Substitutions in a minibinder against a DUF1651 domain

The site on this DUF1651 domain-containing protein, from an unclassified Synechococcus, poses a problem of mixed chemistry. Its strands and loops place greasy side chains and proline rings beside arginines and glutamines. A partner has to cover the nonpolar surface without stranding the charged and polar groups around it. The binder here is a helical protein of 77 residues.

Target sequence: MQDRSDLTTDRSLHQRGGEGWLVNGAQELVVQFRPFGAAPQSQWVELRTFRWVRPHLPVPQSQRRMPRSSAVDAWQHMLNLGWRRCAAPVR

Starting binder sequence: EDDEAFEEMMRRLRELASKSPDAQRFLRKFEPYFRRWREEYRRARREGDDSWRDVMAKIIESWFDVRDAIQEHFLPP

Folding the sequences together gives this model.
Amino acid sequence: MQDRSDLTTDRSLHQRGGEGWLVNGAQELVVQFRPFGAAPQSQWVELRTFRWVRPHLPVPQSQRRMPRSSAVDAWQHMLNLGWRRCAAPVR
Amino acid sequence: EDDEAFEEMMRRLRELASKSPDAQRFLRKFEPYFRRWREEYRRARREGDDSWRDVMAKIIESWFDVRDAIQEHFLPP
């Protein structure tokens, strides 16, 4: 049986509030999507960009904040461009 | 080696701070902490102590906090 999860464009990966990590090995980048703000109804997500060349530490480069809906769009767009989910390179 | 990564992290902060003497003074207050955390990271990695992940997270979080403060409080947009 094949994995068919790629057939569902799946906001379920992103609907957890834009939290997670995407990696692009060809560009040597990893991006963290994290909730921004303490408010329970926070509508902002912070994206932190790191340059990551294994086996070295990820080197933080920049950050930006955007509305949650924009972060959902960016997450999907990045997956379409070949970015992949990954475990946090740091915890 | 990780030394190159750490040096790049600090170089980027110093370059950003170089645009303002107040930012340089602000950054200088944090450099000893980054150096101490770097040594803790090295020790934990060398000894196989999983605490290196927490140390690295602290380094990254502090790096962004310092960079953010410099950009927002000492530099024009």

All structures and rankings below are computational predictions, and none is an experimental measurement.

At the outset, the binder's first helix lies along target residues Leu57 to Gln61, and its second helix also reaches Leu57. The third helix crosses the target's Phe50 and Pro60 and offers acidic side chains to nearby arginines. Each candidate changes the binder only and is compared with the current lead, which at first is the starting design.

Candidate 1. Phe64Leu replaces a ring on the third helix that rests against the target's Arg48, Phe50, Pro60 and Gln63. The candidate ranks lower and is dropped. It has no reliable predicted placement on the target, so Leu64's contacts cannot be read. Leucine is hydrophobic but smaller and branched, which suggests that this spot needs a flat face as well as a greasy one.

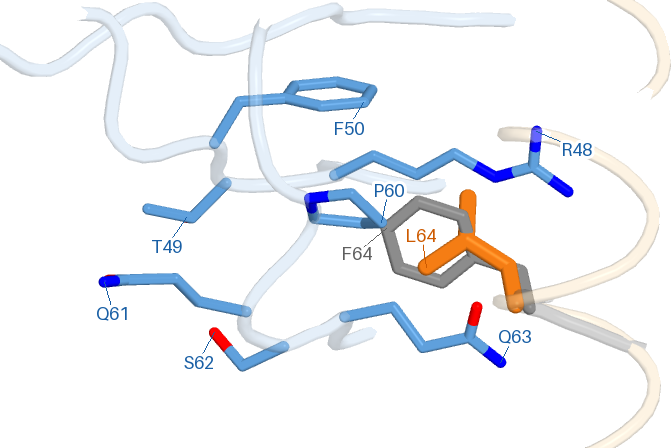
Phe64Leu, overlaid on the earlier pose near target Arg48, Phe50, Pro60 and Gln63, with the old side chain gray, the new one orange and target residues blue. In every panel, a dashed line is a polar contact in that particular model; only those that persist from model to model count as bonds in the text.

Candidate 2. Phe64Glu puts an acid in place of the same ring, between the target's Arg48, Phe50, Pro60 and Gln63. This ranks lower, and Phe64 stays. Again the binder's position is uncertain. A carboxylate could in principle pair with Arg48, but it would probably be a poor cover for Phe50 and Pro60.

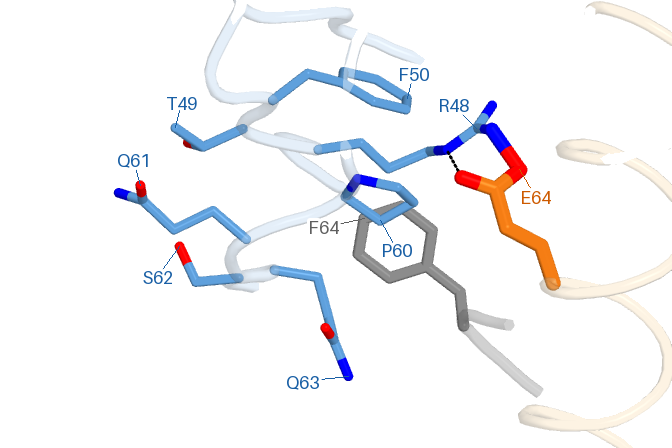
Phe64Glu near target Arg48, Phe50, Pro60 and Gln63.

Candidate 3. Ala5Asn/Arg67Gln changes two helices. On the first, Ala5 touches the target's Leu57, while on the third, Arg67 only grazes target Gln61, Ser62 and Gln63. The pair ranks much higher and becomes the current lead. Asn5 hydrogen-bonds to the target's Arg51 and Leu57 backbone and lies against Val59. Gln67 hydrogen-bonds to target Gln63, and the binder's Glu8 gains a salt bridge with Arg51. Neutral amides plausibly suit these polar edges, and removing a positive charge may help near an arginine-rich surface. The gain cannot be assigned to either substitution alone.

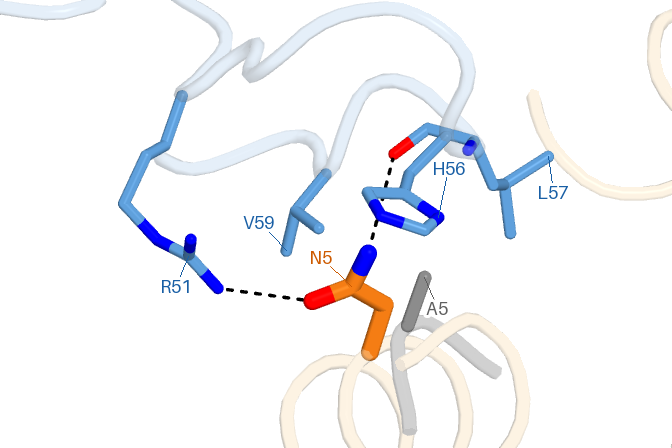
Ala5Asn with target Arg51, His56, Leu57 and Val59.

Candidate 4. Ile60Val/Phe64Trp shrinks one third-helix residue and enlarges another. Ile60 touches the target's Phe50 and Val90, and Phe64 sits against target Arg48, Phe50, Pro60 and Gln63. The result ranks lower, so neither is kept. Trp64 meets the same partners as the phenylalanine, while Val60 keeps Phe50 and trades Val90 for Pro58. A few contacts appear elsewhere, but the binder's Glu8 and Asp54 lose salt bridges to target Arg51 and Arg91, and its Asp68 loses a hydrogen bond to Gln63. The redistributed bulk may shift the binder, though either change could be responsible.

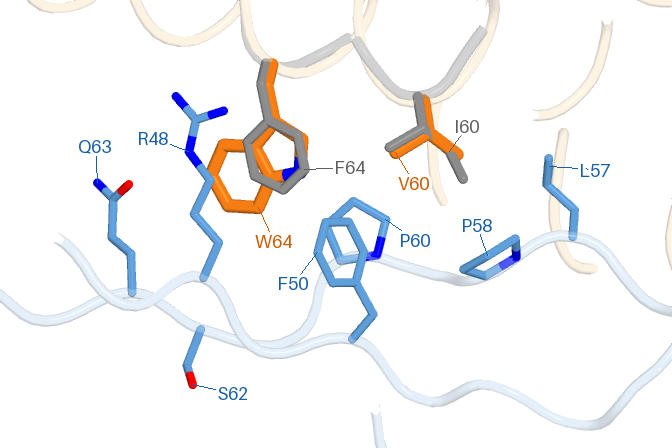
Ile60Val/Phe64Trp, with the old binder overlaid on the new pose, near target Arg48, Phe50, Pro58, Pro60 and Gln63.

Candidate 5. Phe64Arg swaps the ring lying against target Arg48, Phe50, Pro60 and Gln63 for a long cationic chain. The ranking falls far lower, and the current lead stands. No dependable binding geometry emerges. Losing the ring and placing a positive charge beside the target's Arg48 are both likely costs.

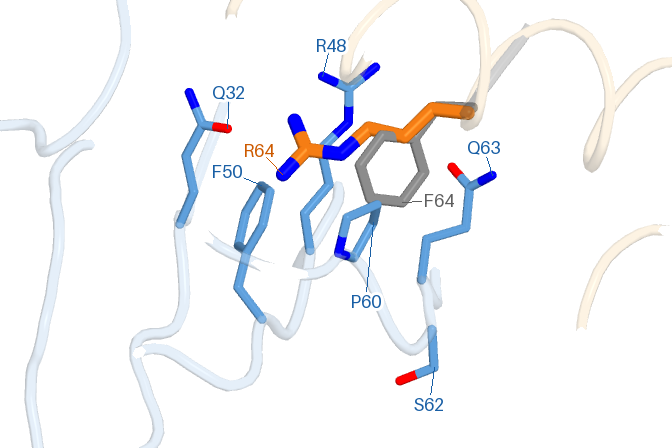
Phe64Arg, overlaid on the earlier pose, near target Arg48, Phe50, Pro60 and Gln63.

Candidate 6. Phe64Tyr adds a hydroxyl to the ring that contacts the target's Arg48, Phe50, Pro60 and Gln63. It ranks lower and is set aside. Tyr64 retains those neighbours, adds target Ser62, and hydrogen-bonds to the backbone of Thr49, Gln61 and Ser62. Meanwhile the binder's Glu8 loses target Arg51 and Val59, and its Arg12 exchanges contact with Gln61 for a bond to the Pro60 backbone. Accommodating the hydroxyl may disturb the first helix. New hydrogen bonds do not guarantee a better design.

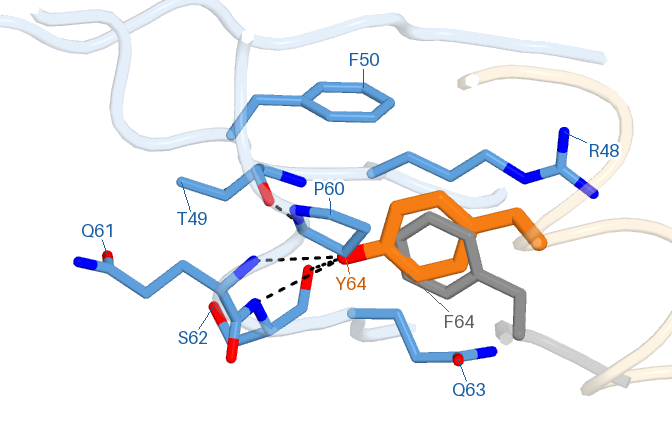
Phe64Tyr with target Arg48, Thr49, Phe50, Pro60, Gln61, Ser62 and Gln63.

Candidate 7. Met56Tyr replaces a flexible third-helix side chain that touches the target's Leu57, Pro58 and Val90. This candidate ranks much higher and takes over as the current lead. Tyr56 still lies against Leu57 and Val90, and now hydrogen-bonds to the Pro58 backbone. The binder's Trp52 gains contact with Leu57 and its Phe64 with target Ser62, although its Asp2 loses a bond to the Leu57 backbone. A rigid ring with a polar tip seems well matched to a loop that exposes both nonpolar side chains and backbone.

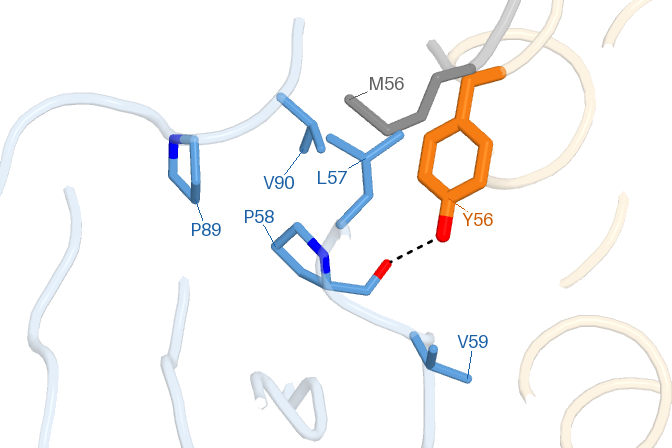
Met56Tyr with target Leu57, Pro58, Val59 and Val90.

Candidate 8. Asp2Glu/Phe64Lys lengthens a first-helix acid that only brushes target His56. It also replaces the residue contacting target Arg48, Phe50, Pro60, Ser62 and Gln63. The combination ranks much lower and is discarded. The complex is too uncertain to assign contacts to either new residue. Lys64 is the likelier cause, given the result with arginine there, but Glu2 is not tested alone.

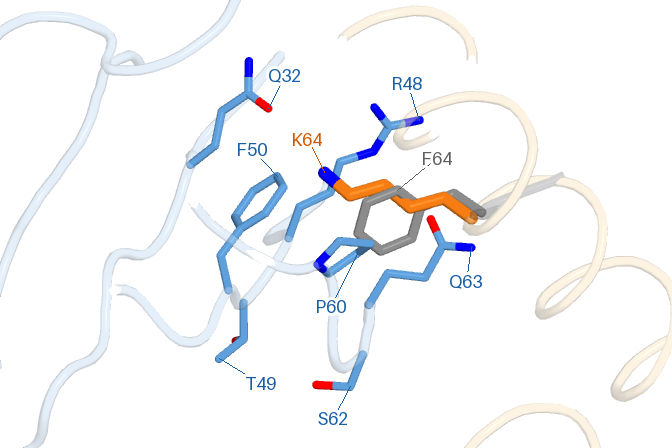
Phe64Lys, overlaid on the earlier pose, near target Arg48, Phe50, Pro60, Ser62 and Gln63.

Candidate 9. Tyr56Phe removes the hydroxyl from the residue that touches target Leu57 and Val90 and bonds to the Pro58 backbone. The design ranks far lower, so tyrosine remains. Phe56 keeps both nonpolar contacts but cannot make the hydrogen bond. The binder's Phe64 also loses its contact with target Ser62 and its backbone hydrogen bond to Gln63. Because only the hydroxyl differs, this is good evidence that it matters, probably by fixing the helix against the loop.

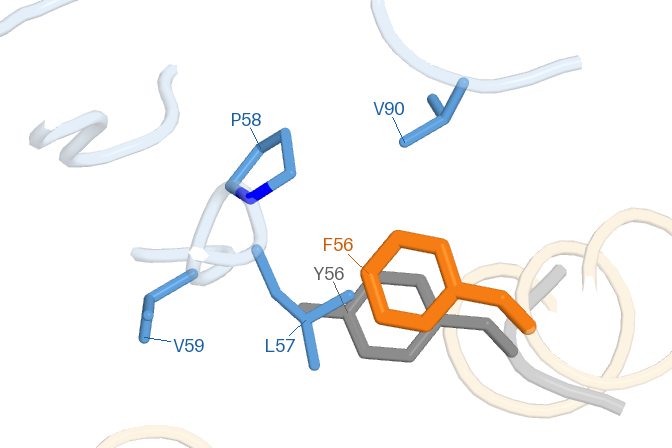
Tyr56Phe with target Leu57, Pro58, Val59 and Val90.

Candidate 10. Tyr41His alters the second-helix residue that leans on the target's Leu57. The ranking is essentially unchanged, and the current lead keeps Tyr41. The smaller His41 only skims Leu57. That contact seems to contribute little, perhaps because the binder's Trp52 and Tyr56 also cover this leucine.

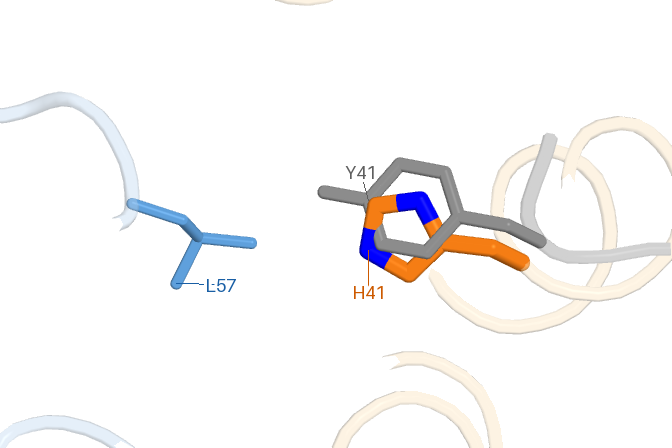
Tyr41His beside target Leu57.

Candidate 11. Tyr41Asp/Glu61Val changes the same neighbour of target Leu57, along with a third-helix glutamate that forms a salt bridge with target Arg48. Together they rank much lower and are not carried forward. Neither new residue holds a persistent contact with the target. The binder's Arg45 reaches Leu57, but its Glu8 loses target Arg51, and its Phe64 loses the Ser62 contact and the backbone bond to Gln63. Losing the Arg48 pairing is a plausible cause, although an acid near Leu57 may also hurt.

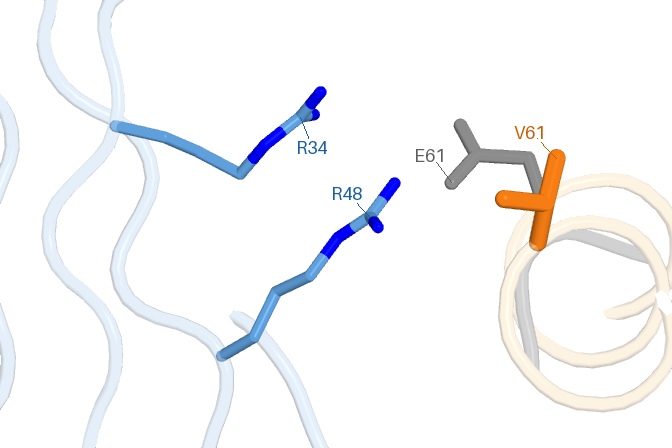
Glu61Val near target Arg34 and Arg48.

Candidate 12. Ala57Val/Glu61Val places two valines on the third helix, where Ala57 touches the target's Arg91 and Glu61 pairs with target Arg48. Here the ranking is far lower, and the current lead is retained. Val57 makes only glancing contact with Arg91, Val61 finds no lasting partner, and the binder's Phe64 again loses Ser62 and its backbone bond to Gln63. Two large drops sharing Glu61Val point to the salt bridge without isolating it. Valine is also a poorer helix former than either residue it replaces.

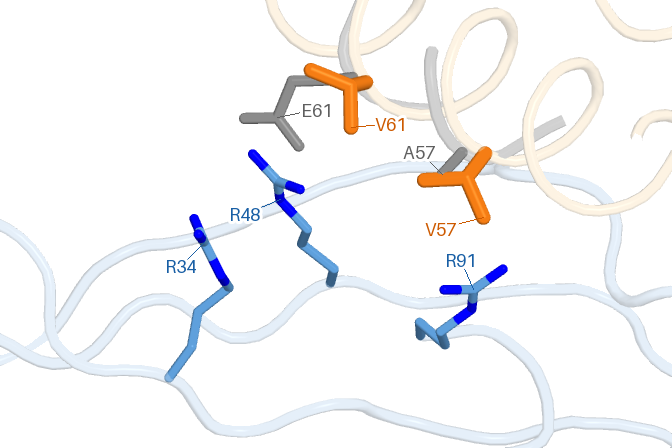
Ala57Val/Glu61Val near target Arg34, Arg48 and Arg91.

Candidate 13. Phe64His offers a smaller, more polar ring where phenylalanine meets the target's Arg48, Phe50, Pro60, Ser62 and Gln63. It ranks much lower and is not adopted. His64 keeps Arg48, Phe50 and Gln63 but loses Pro60, Ser62 and the backbone bond to Gln63. An aromatic ring appears sufficient to preserve a recognizable pose, but imidazole is probably too small and polar to fill this site.

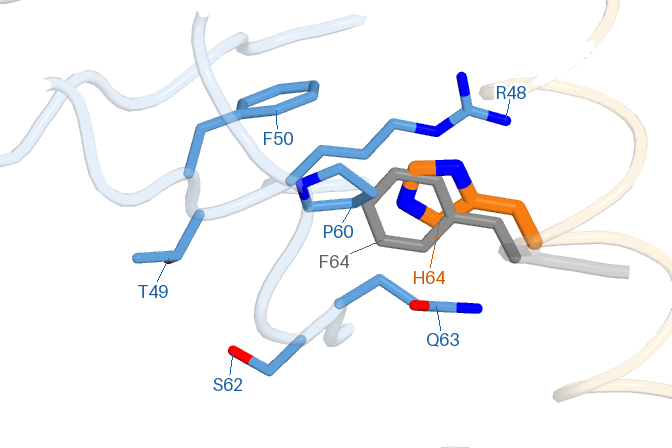
Phe64His with target Arg48, Phe50, Pro60, Ser62 and Gln63.

Candidate 14. Arg12Ile removes a charge from the first helix, at a residue lying against target Gln61. The candidate ranks level with the current lead, which keeps Arg12. Ile12 touches Gln61 too, suggesting that this contact needs no charge. The binder's Glu8 gains a hydrogen bond to Gln61 and its Trp52 reaches target Val90. These gains may offset the loss of the salt bridge from binder Asp54 to Arg91 and of Phe64's backbone bond to Gln63.

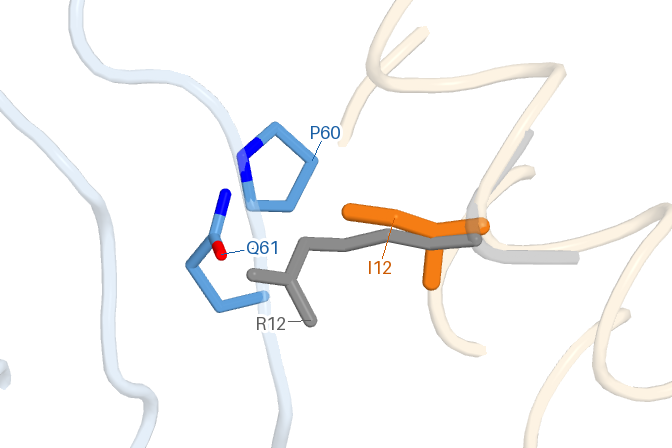
Arg12Ile beside target Pro60 and Gln61.

Candidate 15. Glu1Asp shortens the binder's N-terminal residue, which has only marginal contact with target His56. The ranking hardly moves, and Glu1 stays. Asp1 makes a backbone hydrogen bond to His56, but a bond at a presumably mobile chain end may be worth little.

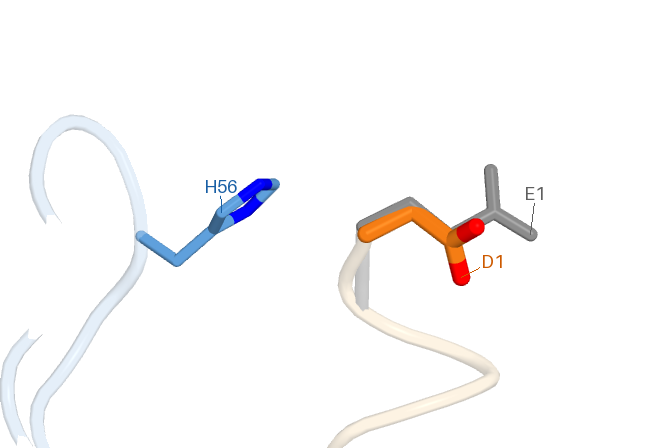
Glu1Asp beside target His56.

Candidate 16. Asn5Trp puts a large ring on the first helix, where the current lead's asparagine rests against target Val59. It ranks neither higher nor lower to any clear degree, so Asn5 is kept. Trp5 lies against target Leu57 instead, and the binder's Trp52 and Arg53 gain contact with target Val90. The position seems tolerant, and in this background the amide is not essential.

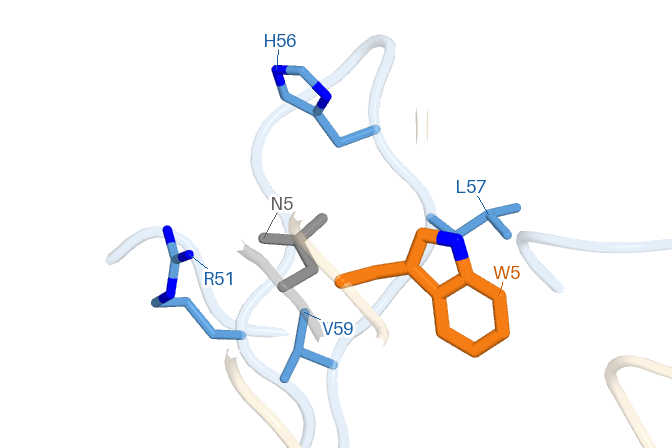
Asn5Trp with target Arg51, His56, Leu57 and Val59.

The best design overall is candidate 7, which carries Ala5Asn/Met56Tyr/Arg67Gln. It ranks much higher than the start, and its interface is predicted with confidence.

Final binder sequence: EDDENFEEMMRRLRELASKSPDAQRFLRKFEPYFRRWREEYRRARREGDDSWRDVYAKIIESWFDVQDAIQEHFLPP

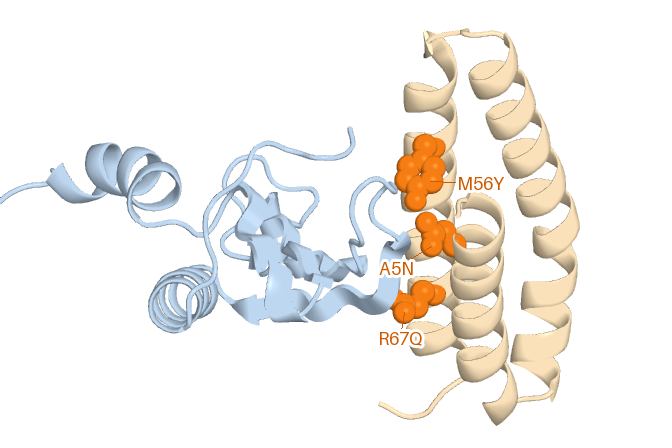
The final complex, with the target pale blue, the binder pale orange and the side chains that differ from the start as orange spheres.

The predictions favor an interface carried by two different aromatic residues on the binder's third helix. Position 64 wants phenylalanine, set against the target's Arg48, Phe50 and Pro60. Every replacement tried ranks lower, and those without an aromatic ring leave the pose uncertain. Position 56 wants tyrosine, with its ring against target Leu57 and Val90 and a hydrogen bond to the Pro58 backbone. A hydroxyl is therefore favored at one position and disfavored at the other.

Around these rings, the predictions support keeping the binder's Ile60 against target Phe50 and Val90, and acids facing the target's arginines. Glu61 with Arg48 has the most support, though only from paired substitutions. Glu8 with Arg51, Asp54 with Arg91 and Asp68 with Arg65 appear in the final model but are not tested directly. Binder Asn5 and Gln67 are favored as a pair, while positions 1, 5, 12 and 41 each accept an alternative with little effect. The changes to avoid are charge or a poorly fitting shape at position 64, loss of the hydroxyl at 56 and, probably, loss of the acid at 61.